A helical minibinder for an ATP-binding protein from Nocardia cyriacigeorgica

Let's begin with the surface that the binder covers. It is a mostly helical face of an ATP-binding protein from Nocardia cyriacigeorgica, with hydrophobic side chains set among acidic and polar ones, and a loop alongside.

Here is the target sequence: MDPGSESTSIAPAAVSLGLPAGPDAAATLQTIAETVAVTEAFGHDDVDAIGLVVNEMTTELVGSAEDEAVVHCEITSSASVVHVQLGAATRSVPGKGSHDLDWQIVYALAPSATVSSRPDSTGDGFWTQMQFRWDRGRCGTRGAHALREVTGAGKGFTSAA

And here is the starting binder, 93 residues long: MKTDEEKVRELLKEFDEVVEEYEEALERNPDMSLDEKFSYLRRMVILIKNIKDLIRFGDISEELREEFKDLLDERIPIWLEFHEEVEEENARR

Computed backbone of the complex, before any changes:
Amino acid sequence: MDPGSESTSIAPAAVSLGLPAGPDAAATLQTIAETVAVTEAFGHDDVDAIGLVVNEMTTELVGSAEDEAVVHCEITSSASVVHVQLGAATRSVPGKGSHDLDWQIVYALAPSATVSSRPDSTGDGFWTQMQFRWDRGRCGTRGAHALREVTGAGKGFTSAA
Amino acid sequence: MKTDEEKVRELLKEFDEVVEEYEEALERNPDMSLDEKFSYLRRMVILIKNIKDLIRFGDISEELREEFKDLLDERIPIWLEFHEEVEEENARR
Repeated sequence: MDPGSESTSIAPAAVSLGLPAGPDAAATLQTIAETVAVTEAFGHDDVDAIGLVVNEMTTELVGSAEDEAVVHCEITSSASVVHVQLGAATRSVPGKGSHDLDWQIVYALAPSATVSSRPDSTGDGFWTQMQFRWDRGRCGTRGAHALREVTGAGKGFTSAA
Repeated sequence: MKTDEEKVRELLKEFDEVVEEYEEALERNPDMSLDEKFSYLRRMVILIKNIKDLIRFGDISEELREEFKDLLDERIPIWLEFHEEVEEENARR
């Protein structure tokens, strides 16, 4: 997303926060991301998947985080997508590959996911960022089923997407 | 009151049941919608996540923790294969 015109649609930031890179961070951020998705009326299967990806990403980021690091989280949303961005100071580049099935799960669920690290200006560590996007309705349309019943002849099959 | 060890065993069994349910549903309806296929896949991966959390944070002996991790690692590739198949179908749309 390039900021030239603040994007083609202005999505307000739903949540922007920092919290300690501790054992509770993953569950906390998962809950927050799920709440954002629920507020945007995403289907419950979408909500669960978003929460899972956030939890796994945060767990990995915390595992690599420097002592007393802060995990920064930004979750934004629009009518069609939830975008999650995480960042923290890390002592190493987070591992990925065949030895860590958690990353295989993350990339399978959210193929848009990226992980990048750059050396910190202090020279002893890294700044690591992770992000993914989740499109509304790709895996759950229970609300759309109810809408189809209400609208009747609207051919709701495709309007739920 | 169920122990964390019993909970892990129940979740592993539940994962296997969802896999079987998905396979049977595909057999009955080969034209199952992508939405419904992804719904099954999400049920599976949420079970994986819950099992991982119990193994990591639960009151489980180290010997059982290692055994449960092996059992979970046997199941993750099953889900990954199904997910890859559905994603290939999705890419053809």

Nothing here is measured in a lab: both the structures and the effects of mutations are computed predictions.

On the binder's second helix, F38 rests against target C139, V45 and K49 meet target L52, and K52 forms a salt bridge with target D102. On its third helix, D73 and I76 lie against target L101, W79 and H83 meet target A108, and E87 pairs with target R138. Each trial mutates the best binder so far, which we call the parent, and only a variant that scores above it is carried forward.

Trial 1. I76H/L80M is predicted to bind worse than the parent. Binder I76 lies against target L101, while L80 grazes target Q104 and A108. A more polar histidine may suit that leucine poorly, but the variant has no reliable pose, and we cannot separate the two mutations.

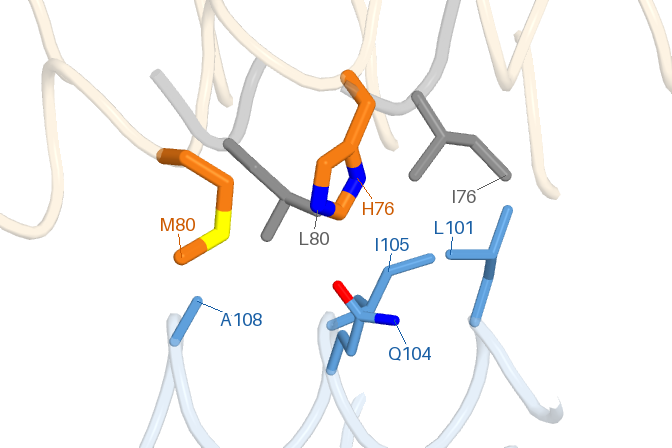
I76H/L80M overlaid on the parent's pose near target L101, Q104 and A108, with old side chains gray, new ones orange and target residues blue. The close-ups each come from a single predicted structure, whose polar contacts are dashed; the text counts only contacts that most of the models share.

Trial 2. R56L is predicted to impair binding. The arginine only brushes target T59 and D102, and the variant cannot be placed with confidence. Perhaps a positive charge is useful near this acidic surface even without close contact.

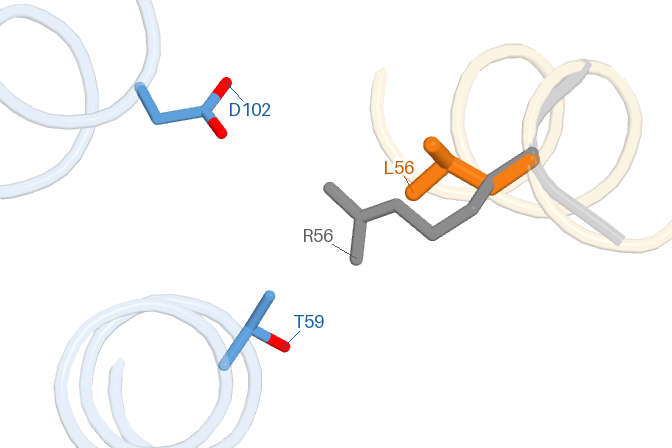
R56L overlaid on the parent's pose, beside target T59 and D102.

Trial 3. V45P/H83K is predicted to be tolerated, with no gain, so the parent stays. The binder sits differently: position 45 leaves target L52 for I105 and L109, and K83 loses the histidine's hydrogen bond to the backbone of target A108. The new contacts may offset the lost ones.

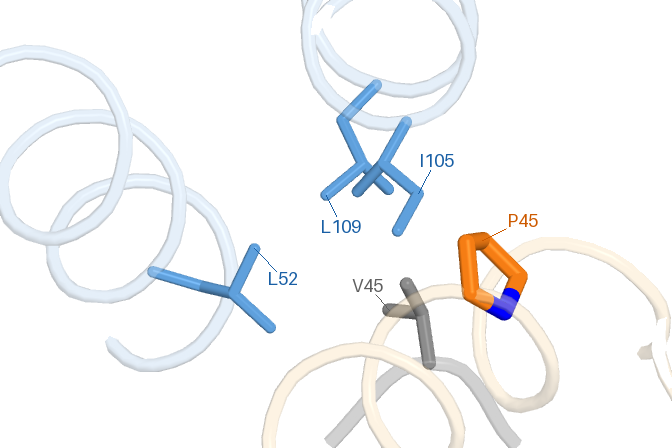
V45P with target L52, I105 and L109.

Trial 4. I48D/D73F scores below the parent. Binder I48 lightly touches target I105, and D73 rests on target L101; the variant's contacts are uncertain. Phenylalanine seems a natural partner for leucine, so the new charge at 48 is a suspect, though either mutation could be responsible.

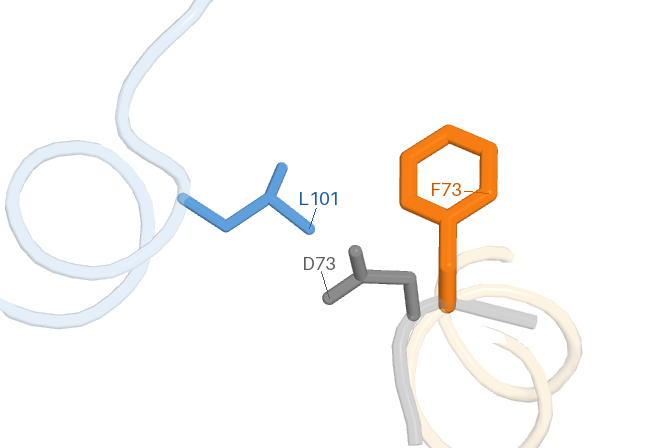
D73F overlaid on the parent's pose, beside target L101.

Trial 5. I48K/L80A is predicted to be damaging. It puts a positive charge near target I105 and shortens the side chain near target Q104 and A108. No dependable pose emerges, but both mutations plausibly weaken hydrophobic packing.

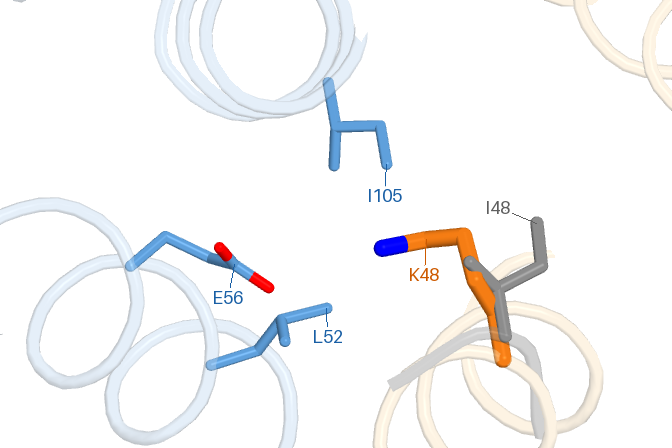
I48K overlaid on the parent's pose, with target L52, E56 and I105.

Trial 6. I48R, on its own, is predicted to be harmful. Here we can assign the loss to position 48, although the variant's placement is unclear. Since the isoleucine hardly reaches target I105, it may matter more for the binder's own packing, where a charge would fit badly.

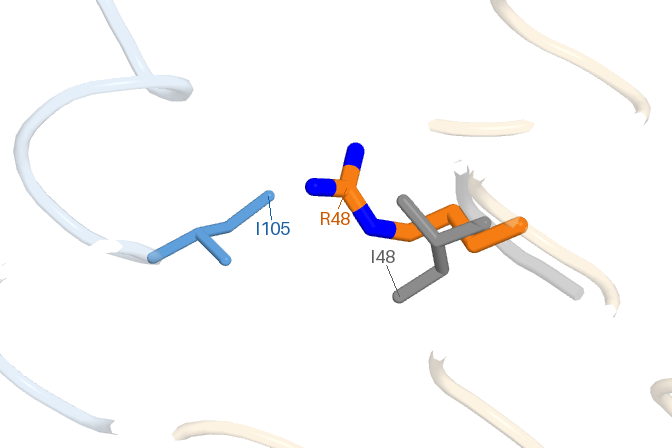
I48R overlaid on the parent's pose, near target I105.

Trial 7. K49H/D53Q is predicted to bind better, and becomes the parent. H49 keeps the lysine's packing against target L52 and N55, without its hydrogen bond to N55 or its contact with target E56. Q53 just reaches target N55, where the aspartate has no lasting contact. As the pose shifts, binder R56 settles on target T59 and F38 leaves target C139. Removing a negative charge near an acidic face may help, but neither mutation is tested alone.

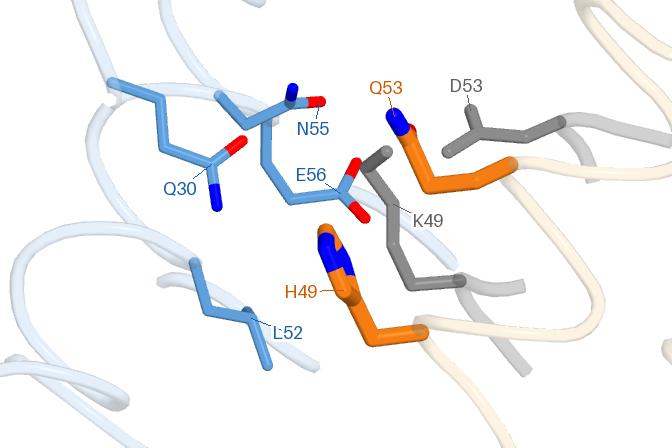
K49H/D53Q with target Q30, L52, N55 and E56.

Trial 8. L80F/N90E scores below the new parent. In that parent, L80 sits against target Q104 and N90 has no regular partner on the target. The ring might crowd the site, or the added charge might be unwelcome; the variant's pose is too uncertain to tell.

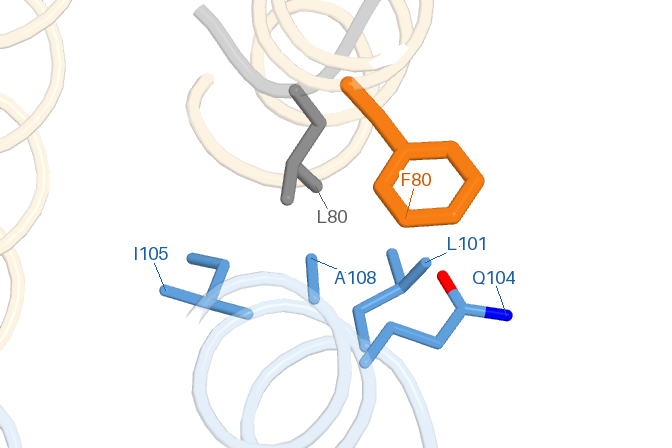
L80F with target L101, Q104, I105 and A108.

Trial 9. L80M/N90V is predicted to bind far worse. The leucine against target Q104 gives way to a more flexible methionine, while valine, a poor helix former, enters the third helix. Either could be costly, and we have no trustworthy pose to explain the size of the drop.

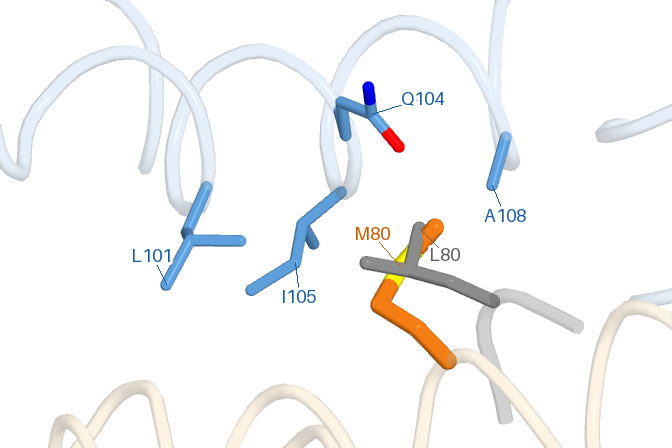
L80M with target L101, Q104, I105 and A108.

Trial 10. R42E/L80G is predicted to be severely damaging. Binder R42 forms a salt bridge with target D45 and leans on target C139, and a glutamate would be expected to repel that aspartate. Glycine removes the side chain facing target Q104 and may loosen the helix. With no reliable pose, both explanations remain inferences.

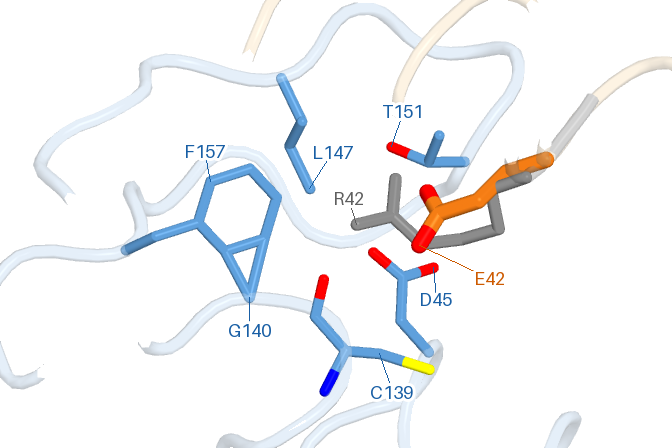
R42E overlaid on the parent's pose, near target D45, C139 and G140.

Trial 11. K52R is predicted to impair binding. The lysine bridges two target acids, E56 and D102. Arginine keeps the charge, yet the variant cannot be confidently placed, which suggests that the size and shape of the charged group matter too.

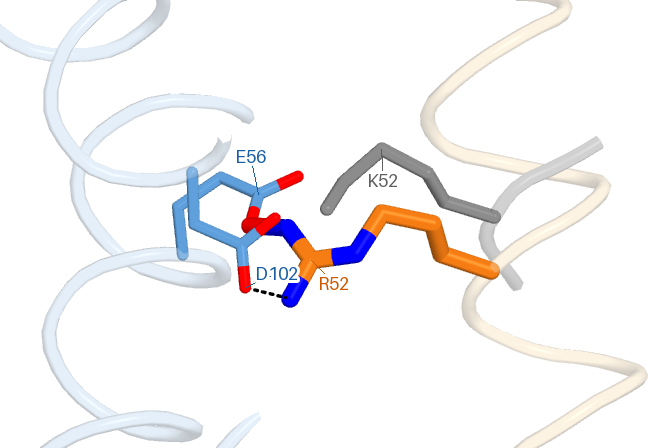
K52R with target E56 and D102.

Trial 12. I76L/L80R scores far below the parent. Binder I76 nestles against target L101 and I105, with L80 against target Q104. Reshaping one side chain and charging the other may disrupt this largely hydrophobic patch, though the new contacts are unresolved.

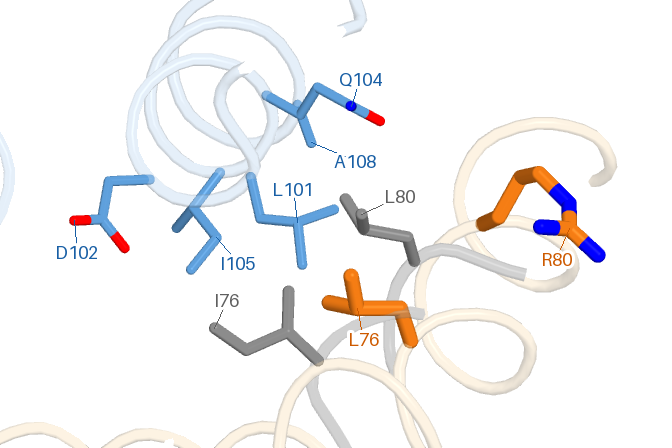
I76L/L80R overlaid on the parent's pose, near target L101, Q104 and I105.

Trial 13. S39T/I46Y is predicted to be advantageous, and both mutations are carried forward. In a shifted pose, position 39 gives up its contact with target H145. Y46 lies against target D48 and L52, whereas the isoleucine makes no steady contact. The ring's longer reach may help, but we cannot give it sole credit.

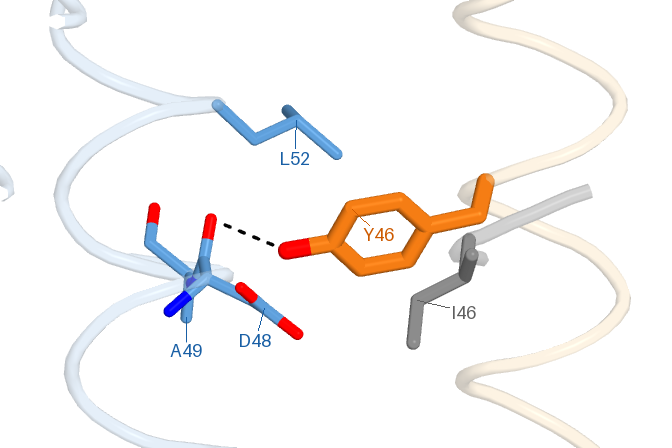
I46Y with target D48, A49 and L52.

Trial 14. D35W/R42N is predicted to be harmful. The parent's R42 has a salt bridge to target D45 and a hydrogen bond to the backbone of target C139; N42 only skims target G143, A144 and L147. W35, like the aspartate it replaces, makes only glancing contacts around target T141. The pose shifts and binder Q53 gains a hydrogen bond to target N55, apparently too little to compensate.

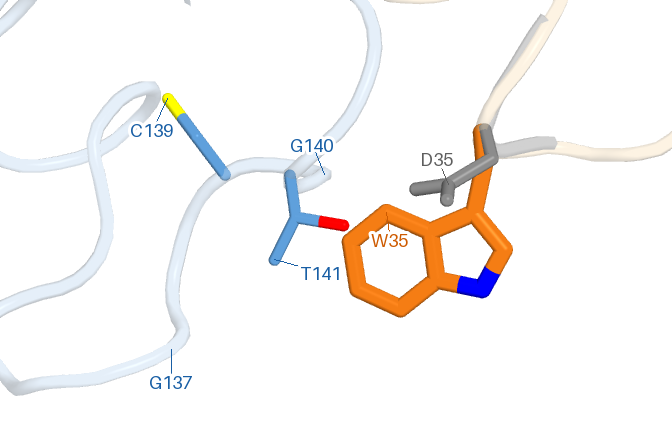
D35W, with the parent overlaid on the new pose, near target G140 and T141.

Trial 15. R42L is predicted to improve binding greatly, and gives us a new parent. Leucine surrenders the arginine's salt bridge and hydrogen bond, and fits against target D45, D48 and A49. The pose shifts: binder F38 returns to target C139, T39 hydrogen-bonds to target D45, and Y46 to target Q30, while R56 loses salt bridges to target E56 and D102. A compact nonpolar side chain may let the helix seat better, even among acids.

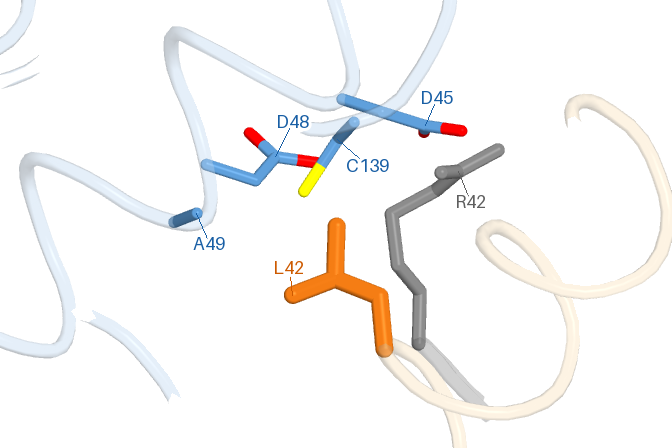
R42L with target D45, D48, A49 and C139.

Trial 16. Y46F/I48K is predicted to bind far worse. Phenylalanine lacks the hydroxyl of Y46, which hydrogen-bonds to target Q30 and the backbone of target D48 and L52. Lysine again puts a charge near target I105. The pose is uncertain, but the I48R result warns us against blaming the lost hydroxyl alone.

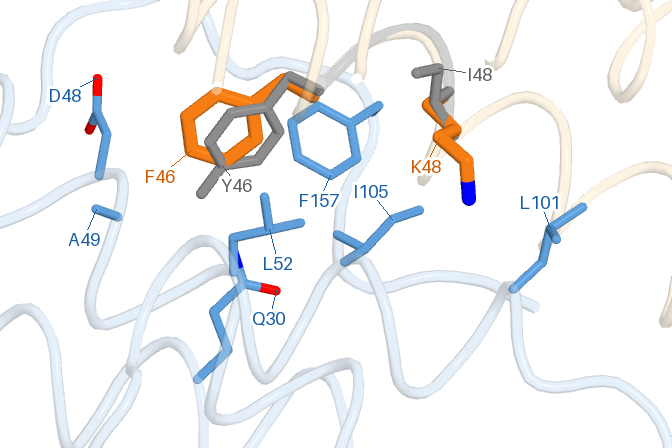
Y46F/I48K overlaid on the parent's pose, near target Q30, D48, L52 and I105.

Trial 17. N50I scores far below the parent. The asparagine has no consistent contact with the target and the variant has no dependable pose, so the contacts do not explain this result.

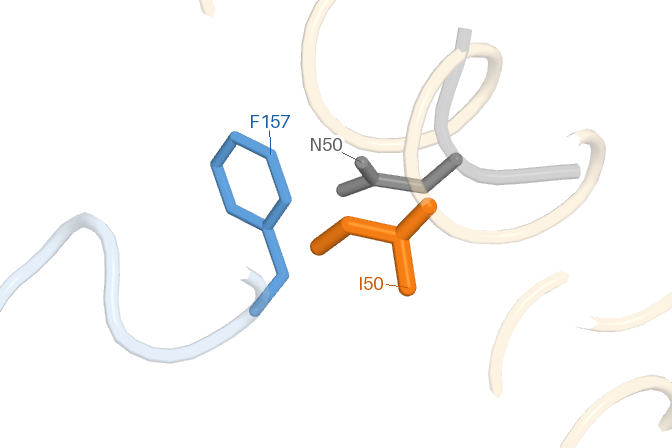
N50I overlaid on the parent's pose, with target F157.

Trial 18. Y46T is predicted to be harmless but no better, so tyrosine stays. Threonine loses the hydrogen bonds to target Q30, D48 and L52, and only grazes L52. Those bonds look convincing in a structure, yet they appear dispensable in this parent.

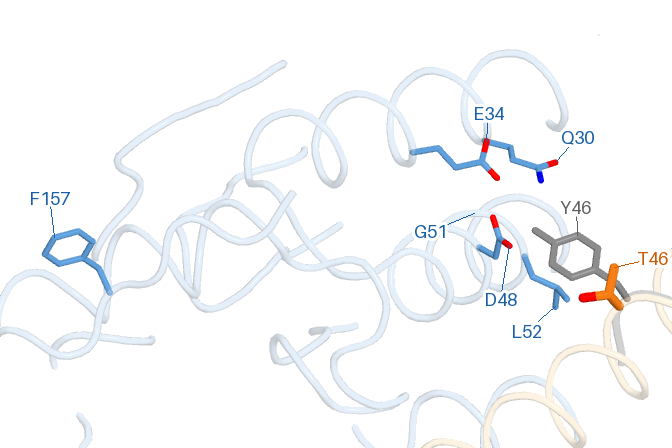
Y46T with target Q30, D48 and L52.

The best design overall is therefore the one from trial 15. It carries S39T/R42L/I46Y/K49H/D53Q, has a confidently modelled interface, and is predicted to bind far better than the start.

Here is its sequence: MKTDEEKVRELLKEFDEVVEEYEEALERNPDMSLDEKFTYLLRMVYLIHNIKQLIRFGDISEELREEFKDLLDERIPIWLEFHEEVEEENARR

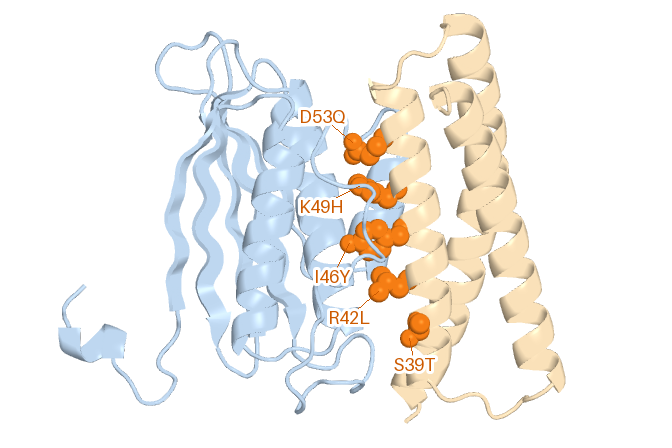
The final complex, with the target pale blue, the binder pale orange and the side chains that differ from the start as orange spheres.

So what does this target want? On the binder's second helix, the predictions most clearly favor leucine at 42, against target D45, D48 and A49. They favor lysine at 52, bridging target E56 and D102, and arginine over leucine at 56, which ends up paired with target E60. H49 and Q53 are favored together, and both hydrogen-bond to target N55 in the final model. T39 and Y46 are also favored as a pair, although threonine serves about as well at 46.

On the third helix, the predictions favor keeping hydrophobic I76 and L80 against target L101, I105 and Q104, though all that evidence comes from double mutations. Binder W79 on target I105, A108 and L109, and E87 paired with target R138, extend the interface but are untested.

Finally, the predictions argue against a charge at binder position 48, isoleucine at 50 and arginine at 52. Glutamate and asparagine at 42 also fare poorly, though each comes with a second mutation. Positions 48 and 50 remind us that a residue with little target contact may still be worth keeping.